User: How does this 80-residue minibinder sit on its target, polymerase delta-interacting protein 2 from a flatworm?

Target: MTEGIRTTTVPFFMGRRLVVGERPEKYIRYWRYLIRLENLSSERVQLRERFWKVFSITGSLESVRGKGVVGMQPILAEDSPIFQYHSHVQVPVPWAHMWGSLRFERPNGSSFDVKIPSFPLCDRAYWSGNGNKPKEKVK

Starting binder: NNDEWYEMALLIVREYLKRKGIDISLEISDDGSYYTIKSGDKTKIFRKPADAIKYLIDYFEKNPSKLSGNFLEFLRFVLQ

Modelled complex:
């Protein structure tokens, strides 16, 4: 919880698709994630910007920055304290983690960042047993 | 479920450390009940995945030249 904003994140695996023409065979994995934002304070705040990072098994780190979420800059106030949305992400690896922050703006123009803790983008179908034998080569 | 997410993070950690060939490694027991971290002559065993992650953070904070900032940033955000 950051500055009276409670966050909930739920990732959903949507499957993998073969990348045509790649050798060795490579897959893109598709994920949806639910973000729930709840303003537990009495202050009216507006979501302005998102920052995401995705760390993959290869050691690469990808960053995304943009205005709002899902084309919106929702206002969270005492009479409408909850905003929930789905979005999606694709990764060219079977295992990654994603995290980030959402920047909110107060009525006086000051801002603060709400942290989104790391959540997994890990396709367990490509680990045998307890993850000791990966079934797919990764660079 | 924080423990499940920590466990998945440690799968990534194990494979990443292996690929980089640095002098610290992570092993996960066959039944997934414990985590073994080996560095130099030292061996540490953890039953909770969060404790293994905390140990790695402390290790790389004390040895900053051994790893990219991307990996340490990832570890810190896993625990948040």
């Amino acid at each position: 919880m950051t500055e009276g904003i409670r966050t909930t994140t739920v990732p959903f695996f949507m499957g993998r698709r073969l990348v045509v023409g790649e050798r060795p065979e490579k897959y893109i994995r598709y994920w949806r994630y639910l973000i729930r934002l709840e303003n537990l304070s009495s202050e009216r705040v507006q979501l302005r910007e998102r920052f995401w990072k995705v760390f993959s098994i290869t050691g690469s780190l990808e960053s995304v920055r943009g205005k709002g979420v899902v084309g919106m800059q929702p206002i969270l106030a005492e009479d409408s304290p909850i905003f929930q949305y789905h979005s999606h992400v694709q990764v060219p690896v079977p295992w990654a983690h994603m995290w980030g922050s959402l920047r909110f703006e107060r009525p006086n123009g000051s801002s603060f960042d709400v942290k989104i803790p790391s959540f997994p983008l890990c396709d367990r179908a490509y680990w045998s047993g307890n993850g000791n034998k990966p079934k797919e080569k990764v660079k | 479920n924080n423990d499940e997410w920590y466990e998945m993070a440690l799968l990534i950690v194990r494979e990443y450390l292996k690929r980089k060939g640095i002098d610290i490694s992570l092993e996960i027991s066959d039944d997934g009940s414990y985590y073994t971290i080996k560095s130099g002559d030292k061996t540490k065993i953890f039953r909770k995945p969060a404790d293994a992650i905390k140990y790695l953070i402390d290790y790389f904070e004390k040895n900053p030249s051994k790893l990219s900032g991307n990996f340490l940033e990832f570890l810190r955000f896993v625990l948040q």

Model: Binder helices 1 and 3 lie against the target's strands and neighboring loops. From helix 1, W5 meets the target's P11, F119 and P120, while I12 nestles among I57, W95, A96, H97 and C122. From helix 3, N70, F71 and F74 gather around the target's F55, and E73 forms a salt bridge with its K53. All structures and binding effects here are a model's presumably reasonable guesses, not measurements. Each mutant is compared with the parent, the best binder so far.

User: What does G32Q do in the binder?

Model: Predicted affinity is essentially unchanged. Neither residue at this loop position keeps in touch with the target, and the parent stays.

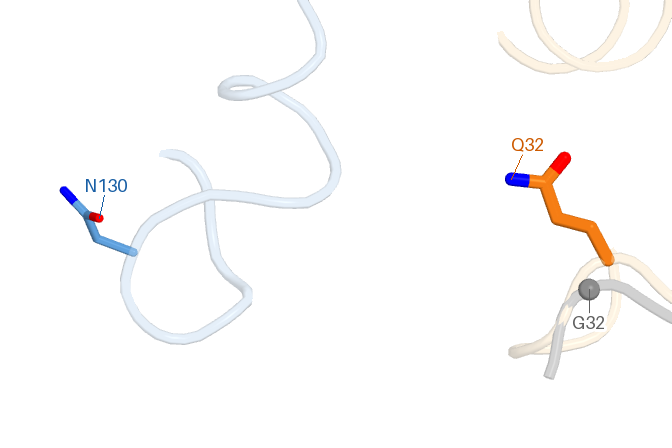
G32Q near target N130, with the old side chain gray, the new one orange and the target blue. Dashes in these pictures mark polar contacts in a single prediction; a bond that most other predictions lack is treated as absent in the text.

User: And I12L?

Model: Predicted affinity rises sharply, making this the new parent. Leucine keeps the target's I57 and W95 and adds F55, but leaves A96, H97 and C122. Its branch lies farther from the backbone than isoleucine's, which may suit both the helix and this hydrophobic patch.

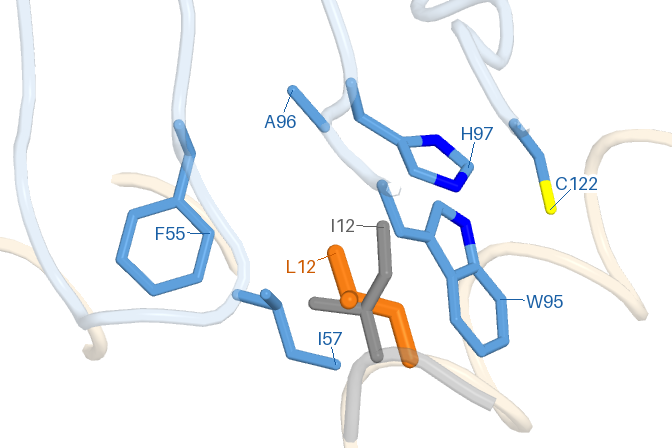
I12L among target F55, I57, W95 and H97.

User: What about M8N?

Model: It is computed to be unfavorable and is not kept. Methionine lies against the target's P120 and C122; asparagine trades these for a backbone hydrogen bond with H97. The binder's W5 also slips from T9, P11 and F119 toward P117, probably a costly move.

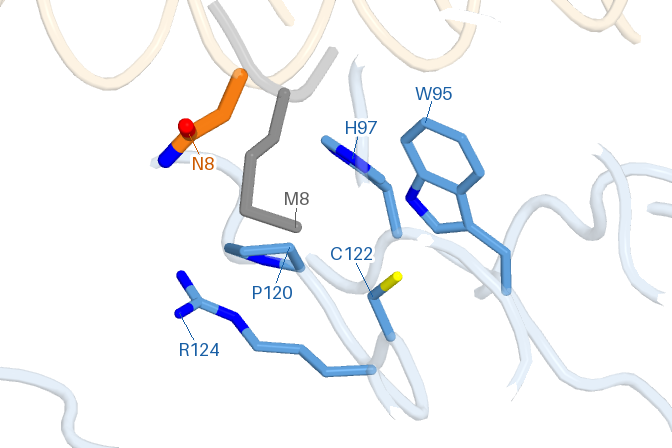
M8N beside target H97, P120 and C122.

User: Y16W with Q80Y?

Model: Predicted affinity falls, so the parent stands. Y16 spans the target's F55, T58 and G59, whereas the bulkier tryptophan reaches only G59. At the binder's tip, tyrosine merely grazes K115, where glutamine rested. Either loss could be responsible.

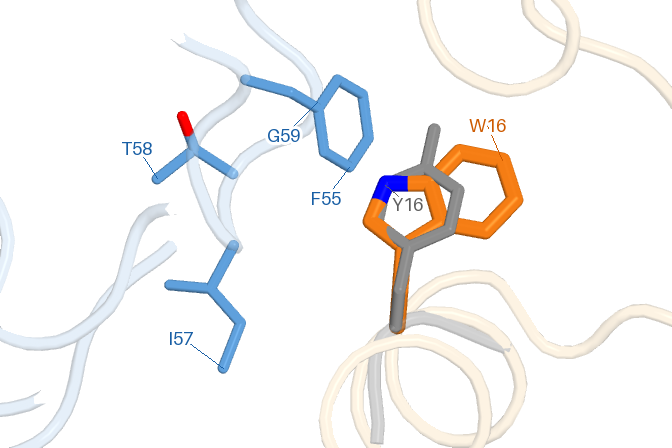
Y16W beside target F55, T58 and G59.

User: How does W5F fare?

Model: It is computed to be strongly unfavorable and is discarded. Tryptophan covers the target's T9, P11, F119 and P120, while phenylalanine meets only S118. Prolines stack well against aromatic rings, and this patch seems to need the broader indole.

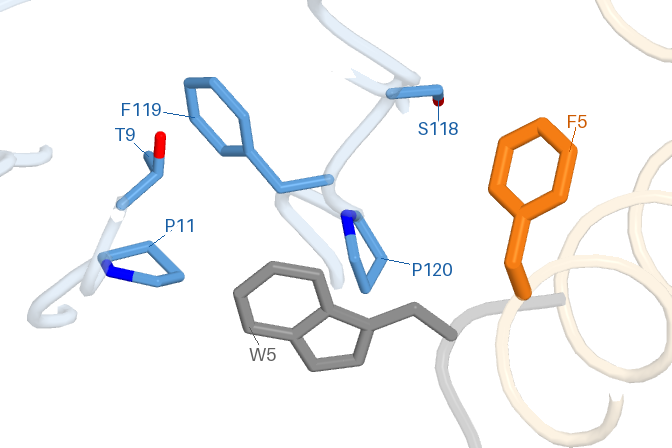
W5F with target T9, P11, S118, F119 and P120.

User: R14P together with E15A?

Model: Predicted affinity falls, and neither is kept. R14 only brushed the target, but E15 lay along its I57 and W95, which alanine hardly reaches. The binder's L12 loses I57 too. Proline may also disturb helix 1, since it lacks a backbone amide hydrogen.

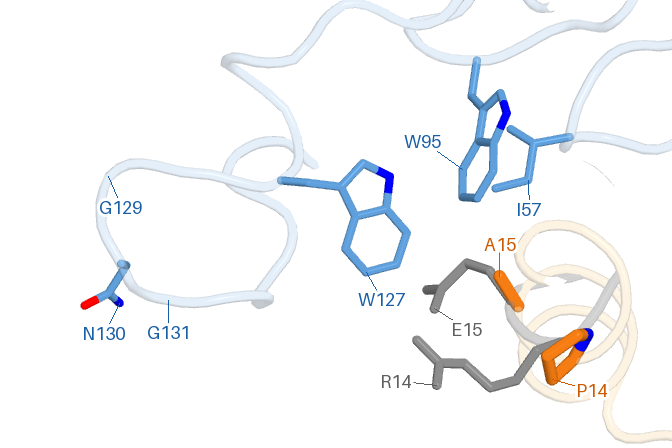
R14P and E15A near target I57, W95, N130 and G131.

User: K20R and N70F?

Model: The pair is computed to be highly unfavorable, leaving the parent in place. Phenylalanine still touches the target's F55 and L61 but cannot make N70's hydrogen bond to the G59 backbone. R20 loses a faint contact with T58. The missing bond is a plausible cause, though it isn't isolated.

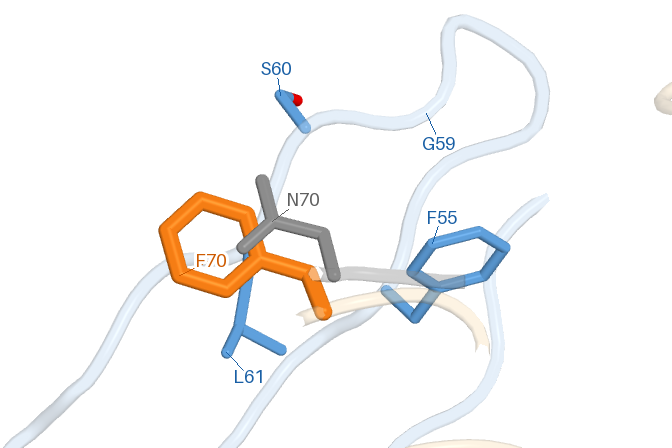
N70F beside target F55, G59 and L61.

User: What happens with M8Q?

Model: Predicted affinity falls, so methionine stays. Glutamine holds the target's P120 but loses C122, and the binder's E15 comes away from I57. New contacts from binder Y16 and F77 apparently don't compensate.

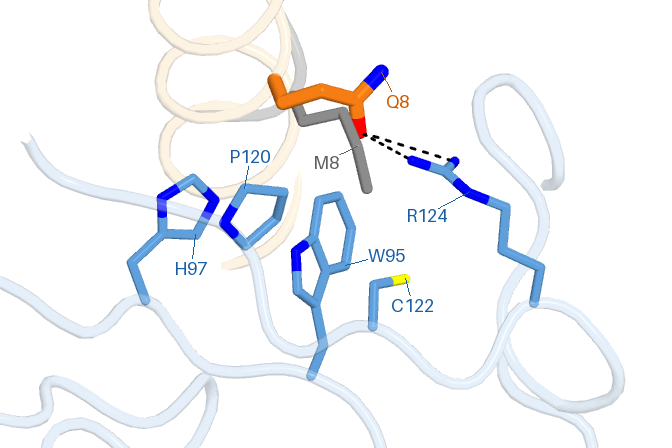
M8Q near target P120 and C122.

User: And F77N, in helix 3?

Model: Predicted affinity rises, and this mutant becomes the parent. Both side chains rest against the target's W99, so a large ring seems unnecessary here. The binder's E73 loses some packing with K53, and the contacts don't explain the gain.

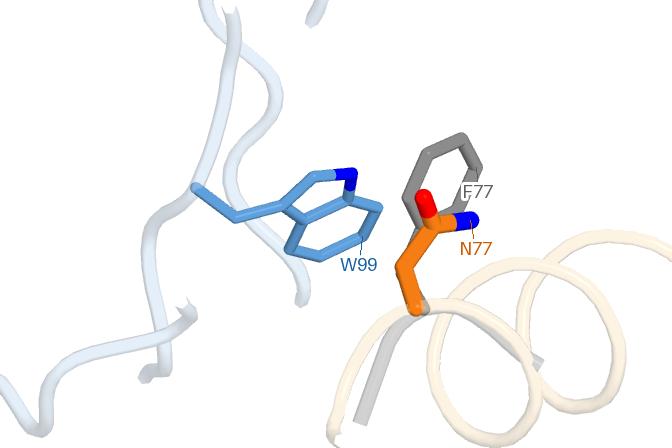
F77N against target W99.

User: What about F71W?

Model: Predicted affinity falls steeply, and F71 stays. Tryptophan retains the target's F55 and adds G59, but the binder's W5 loses T9 and P11, and its L12 loses A96. The larger ring may nudge helix 1 out of place.

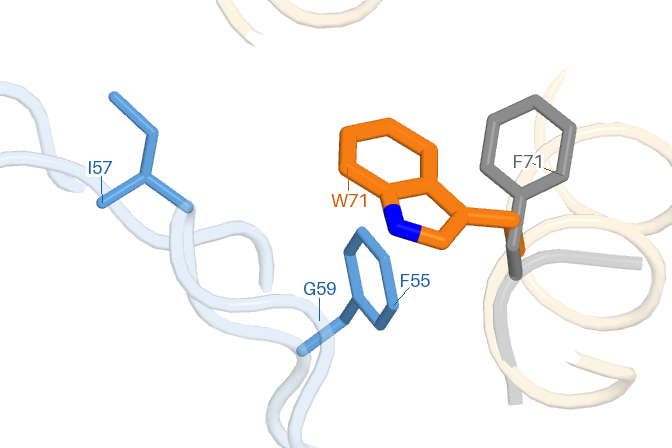
F71W beside target F55 and G59.

User: N70V with Q80L?

Model: Together they are computed to be very unfavorable and are dropped. Valine preserves contact with the target's F55 and L61 but, like phenylalanine, forfeits the G59 hydrogen bond. L80 leaves K115 and just skims P117, so it may share the blame.

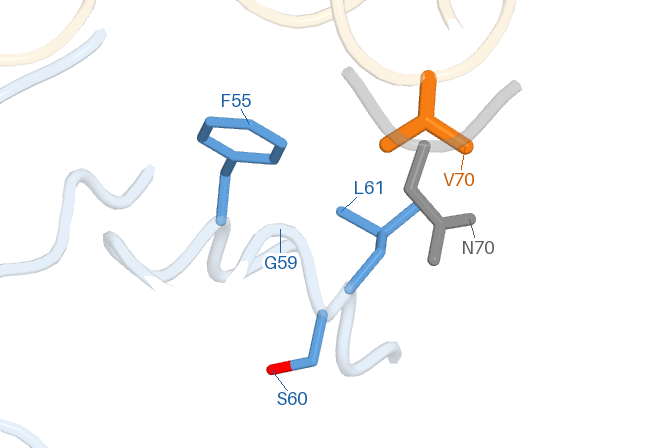
N70V with target F55, G59 and L61.

User: E73W plus F74E?

Model: Predicted affinity falls drastically, and the parent is retained. The mutant has no reliable placement, so its contacts are unknown. It gives up E73's salt bridge with the target's K53 and puts a charge where F74 sat among F55, H97 and W99. Either could plausibly disrupt docking.

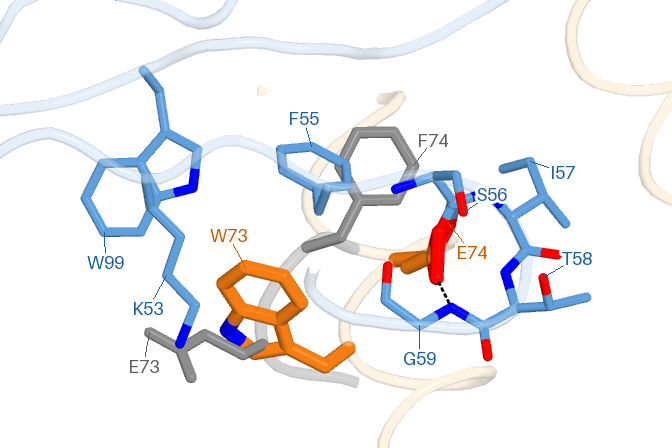
E73W and F74E with target K53, F55 and W99.

User: What if N70F is paired with R19K?

Model: This is computed to be strongly unfavorable and is set aside. F70 lies against the target's K53, F55 and S60, without the G59 bond. Lysine also fails to reproduce R19's hydrogen bonds to the V138 and K139 backbone, perhaps because it is shorter and has fewer donors.

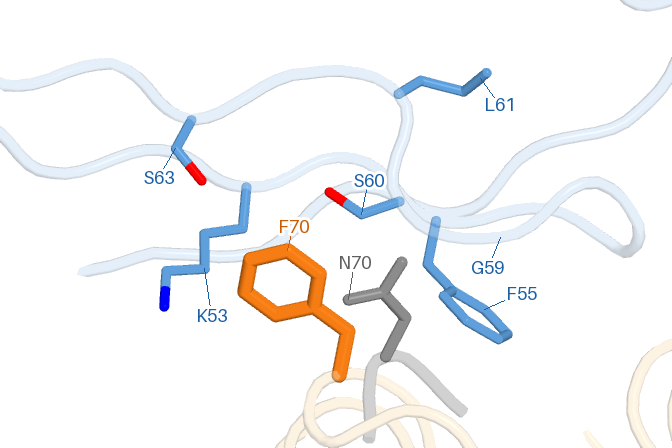
N70F among target K53, F55, G59 and S60.

User: M8N combined with L11Q?

Model: Predicted affinity rises, and both enter the parent. N8 gives up methionine's contact with the target's C122 but keeps P120 and hydrogen-bonds to W95 and H97. Q11 stays against W95 and turns leucine's packing with W127 into a hydrogen bond. These rings have nitrogens that amides can pair with. M8N alone was unfavorable in an earlier parent, so context may matter, or L11Q may supply the gain.

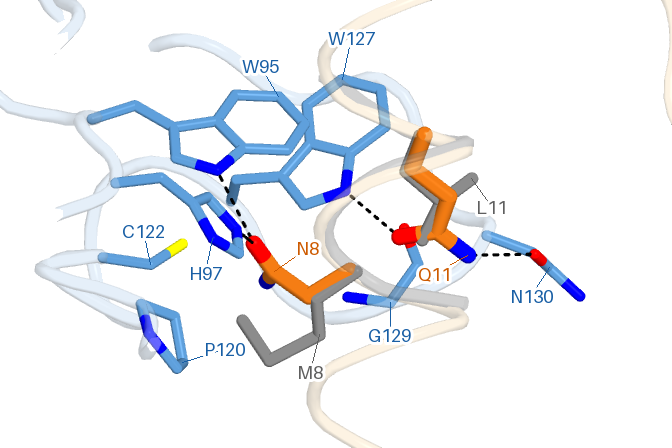
M8N and L11Q with target W95, H97, P120 and W127.

User: A9G and S68M?

Model: The combination is computed to be favorable and becomes the parent. A9 scarcely reached the target's H97, whereas G9 forms a backbone hydrogen bond with it. The binder's L12 exchanges F55 for A96. Losing a methyl group may allow a closer approach, but M68 could contribute despite making no lasting target contact.

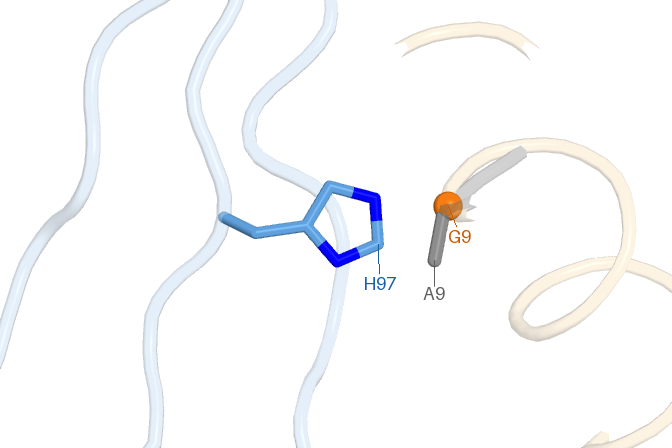
A9G next to target H97.

User: How about R19E with V78I?

Model: Predicted affinity falls, and the parent holds. R19 hydrogen-bonds to the backbone of the target's I57, V138 and K139. Glutamate cannot donate such bonds and instead forms a salt bridge with K133, possibly a poor trade. I78 also loses a marginal contact with S118.

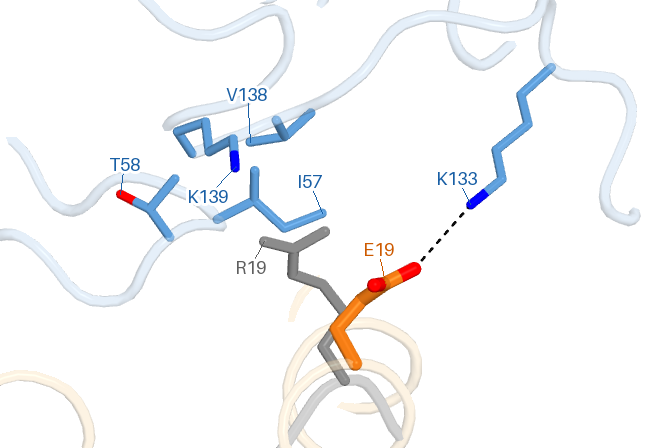
R19E with target I57, K133, V138 and K139.

User: What does Q11D do?

Model: It is computed to be unfavorable, so Q11 remains. The shorter, charged aspartate touches the target's W95 but loses W127 and its hydrogen bond. The binder shifts, its D3 pairing with R124 while its W5 leaves T9, P11 and F119. Glutamine's reach probably helps hold helix 1 in register.

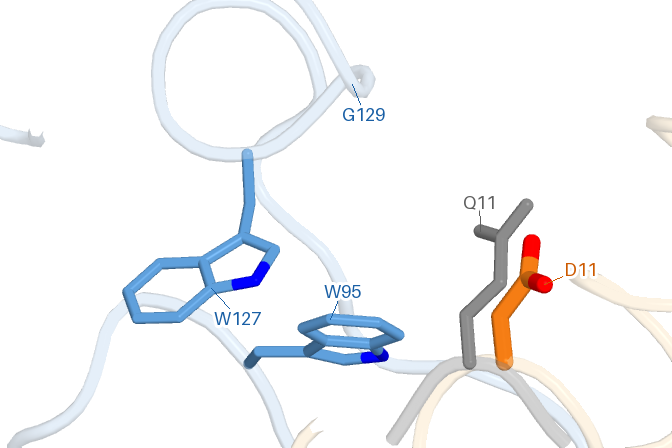
Q11D beside target W95 and W127.

User: And L12I in this parent?

Model: Predicted affinity falls sharply, and leucine stays. Isoleucine adds the target's F55 and C122 to leucine's contacts, yet the binder's N8 loses its hydrogen bonds with W95 and H97. Leucine was also preferred before N8 was present, suggesting that shape matters more here than touching extra residues.

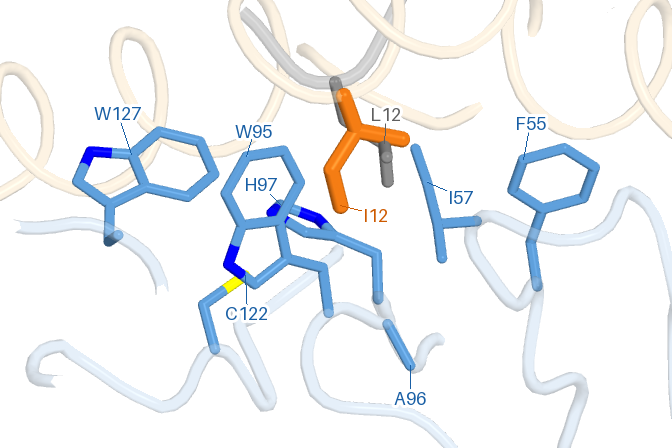
L12I among target F55, I57, W95, H97 and C122.

User: What about F74Q?

Model: It is computed to be severely unfavorable and is not adopted. F74 sits among the target's F55, H97 and W99, and with glutamine the binder has no dependable docking position. Even a neutral polar side chain seems unable to replace the ring in this aromatic cluster.

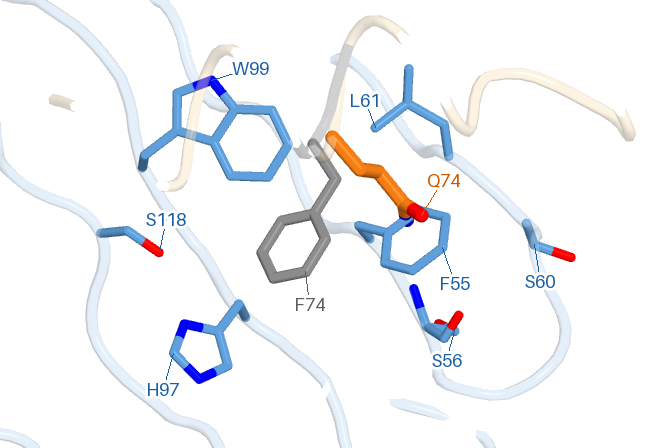
F74Q, laid onto the parent's pose, near target F55, H97 and W99.

User: Which design comes out best overall?

Model: The one carrying M8N, A9G, L11Q, I12L, S68M and F77N. Its predicted affinity is far above the starting design's, and its interface is confidently modelled.

Final binder: NNDEWYENGLQLVREYLKRKGIDISLEISDDGSYYTIKSGDKTKIFRKPADAIKYLIDYFEKNPSKLMGNFLEFLRNVLQ

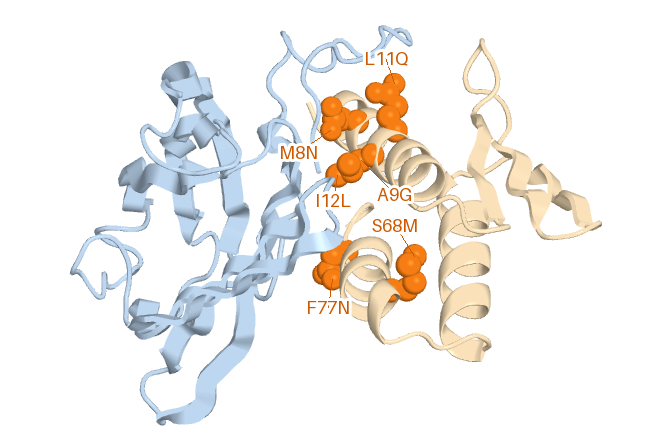
The final complex, with the target pale blue, the binder pale orange and side chains that differ from the start as orange spheres.

User: So what does this target want from a binder?

Model: The predictions favor three nonpolar anchors on the binder: W5 over the target's proline-rich patch, L12 against I57 and W95, and F74 among F55, H97 and W99. F71 beside the target's F55 is preferred to a larger ring.

Around these anchors, they favor polar side chains with specific partners. Binder N8 and Q11 together engage the target's W95, H97 and W127, and N77 hydrogen-bonds to W99 in the final model. Binder N70 and R19 bond to the target's backbone, E73 pairs with K53, and G9 sits close to H97, though these four were changed only alongside other mutations.

The predictions argue against a smaller ring at binder position 5, isoleucine at 12, aspartate at 11, tryptophan at 71 and polar residues at 74. Hydrophobic residues at 70 and proline at 14 look risky on paired evidence. Extra contacts are no guarantee, as several unfavorable mutants gain some while pulling the binder's W5 off its patch.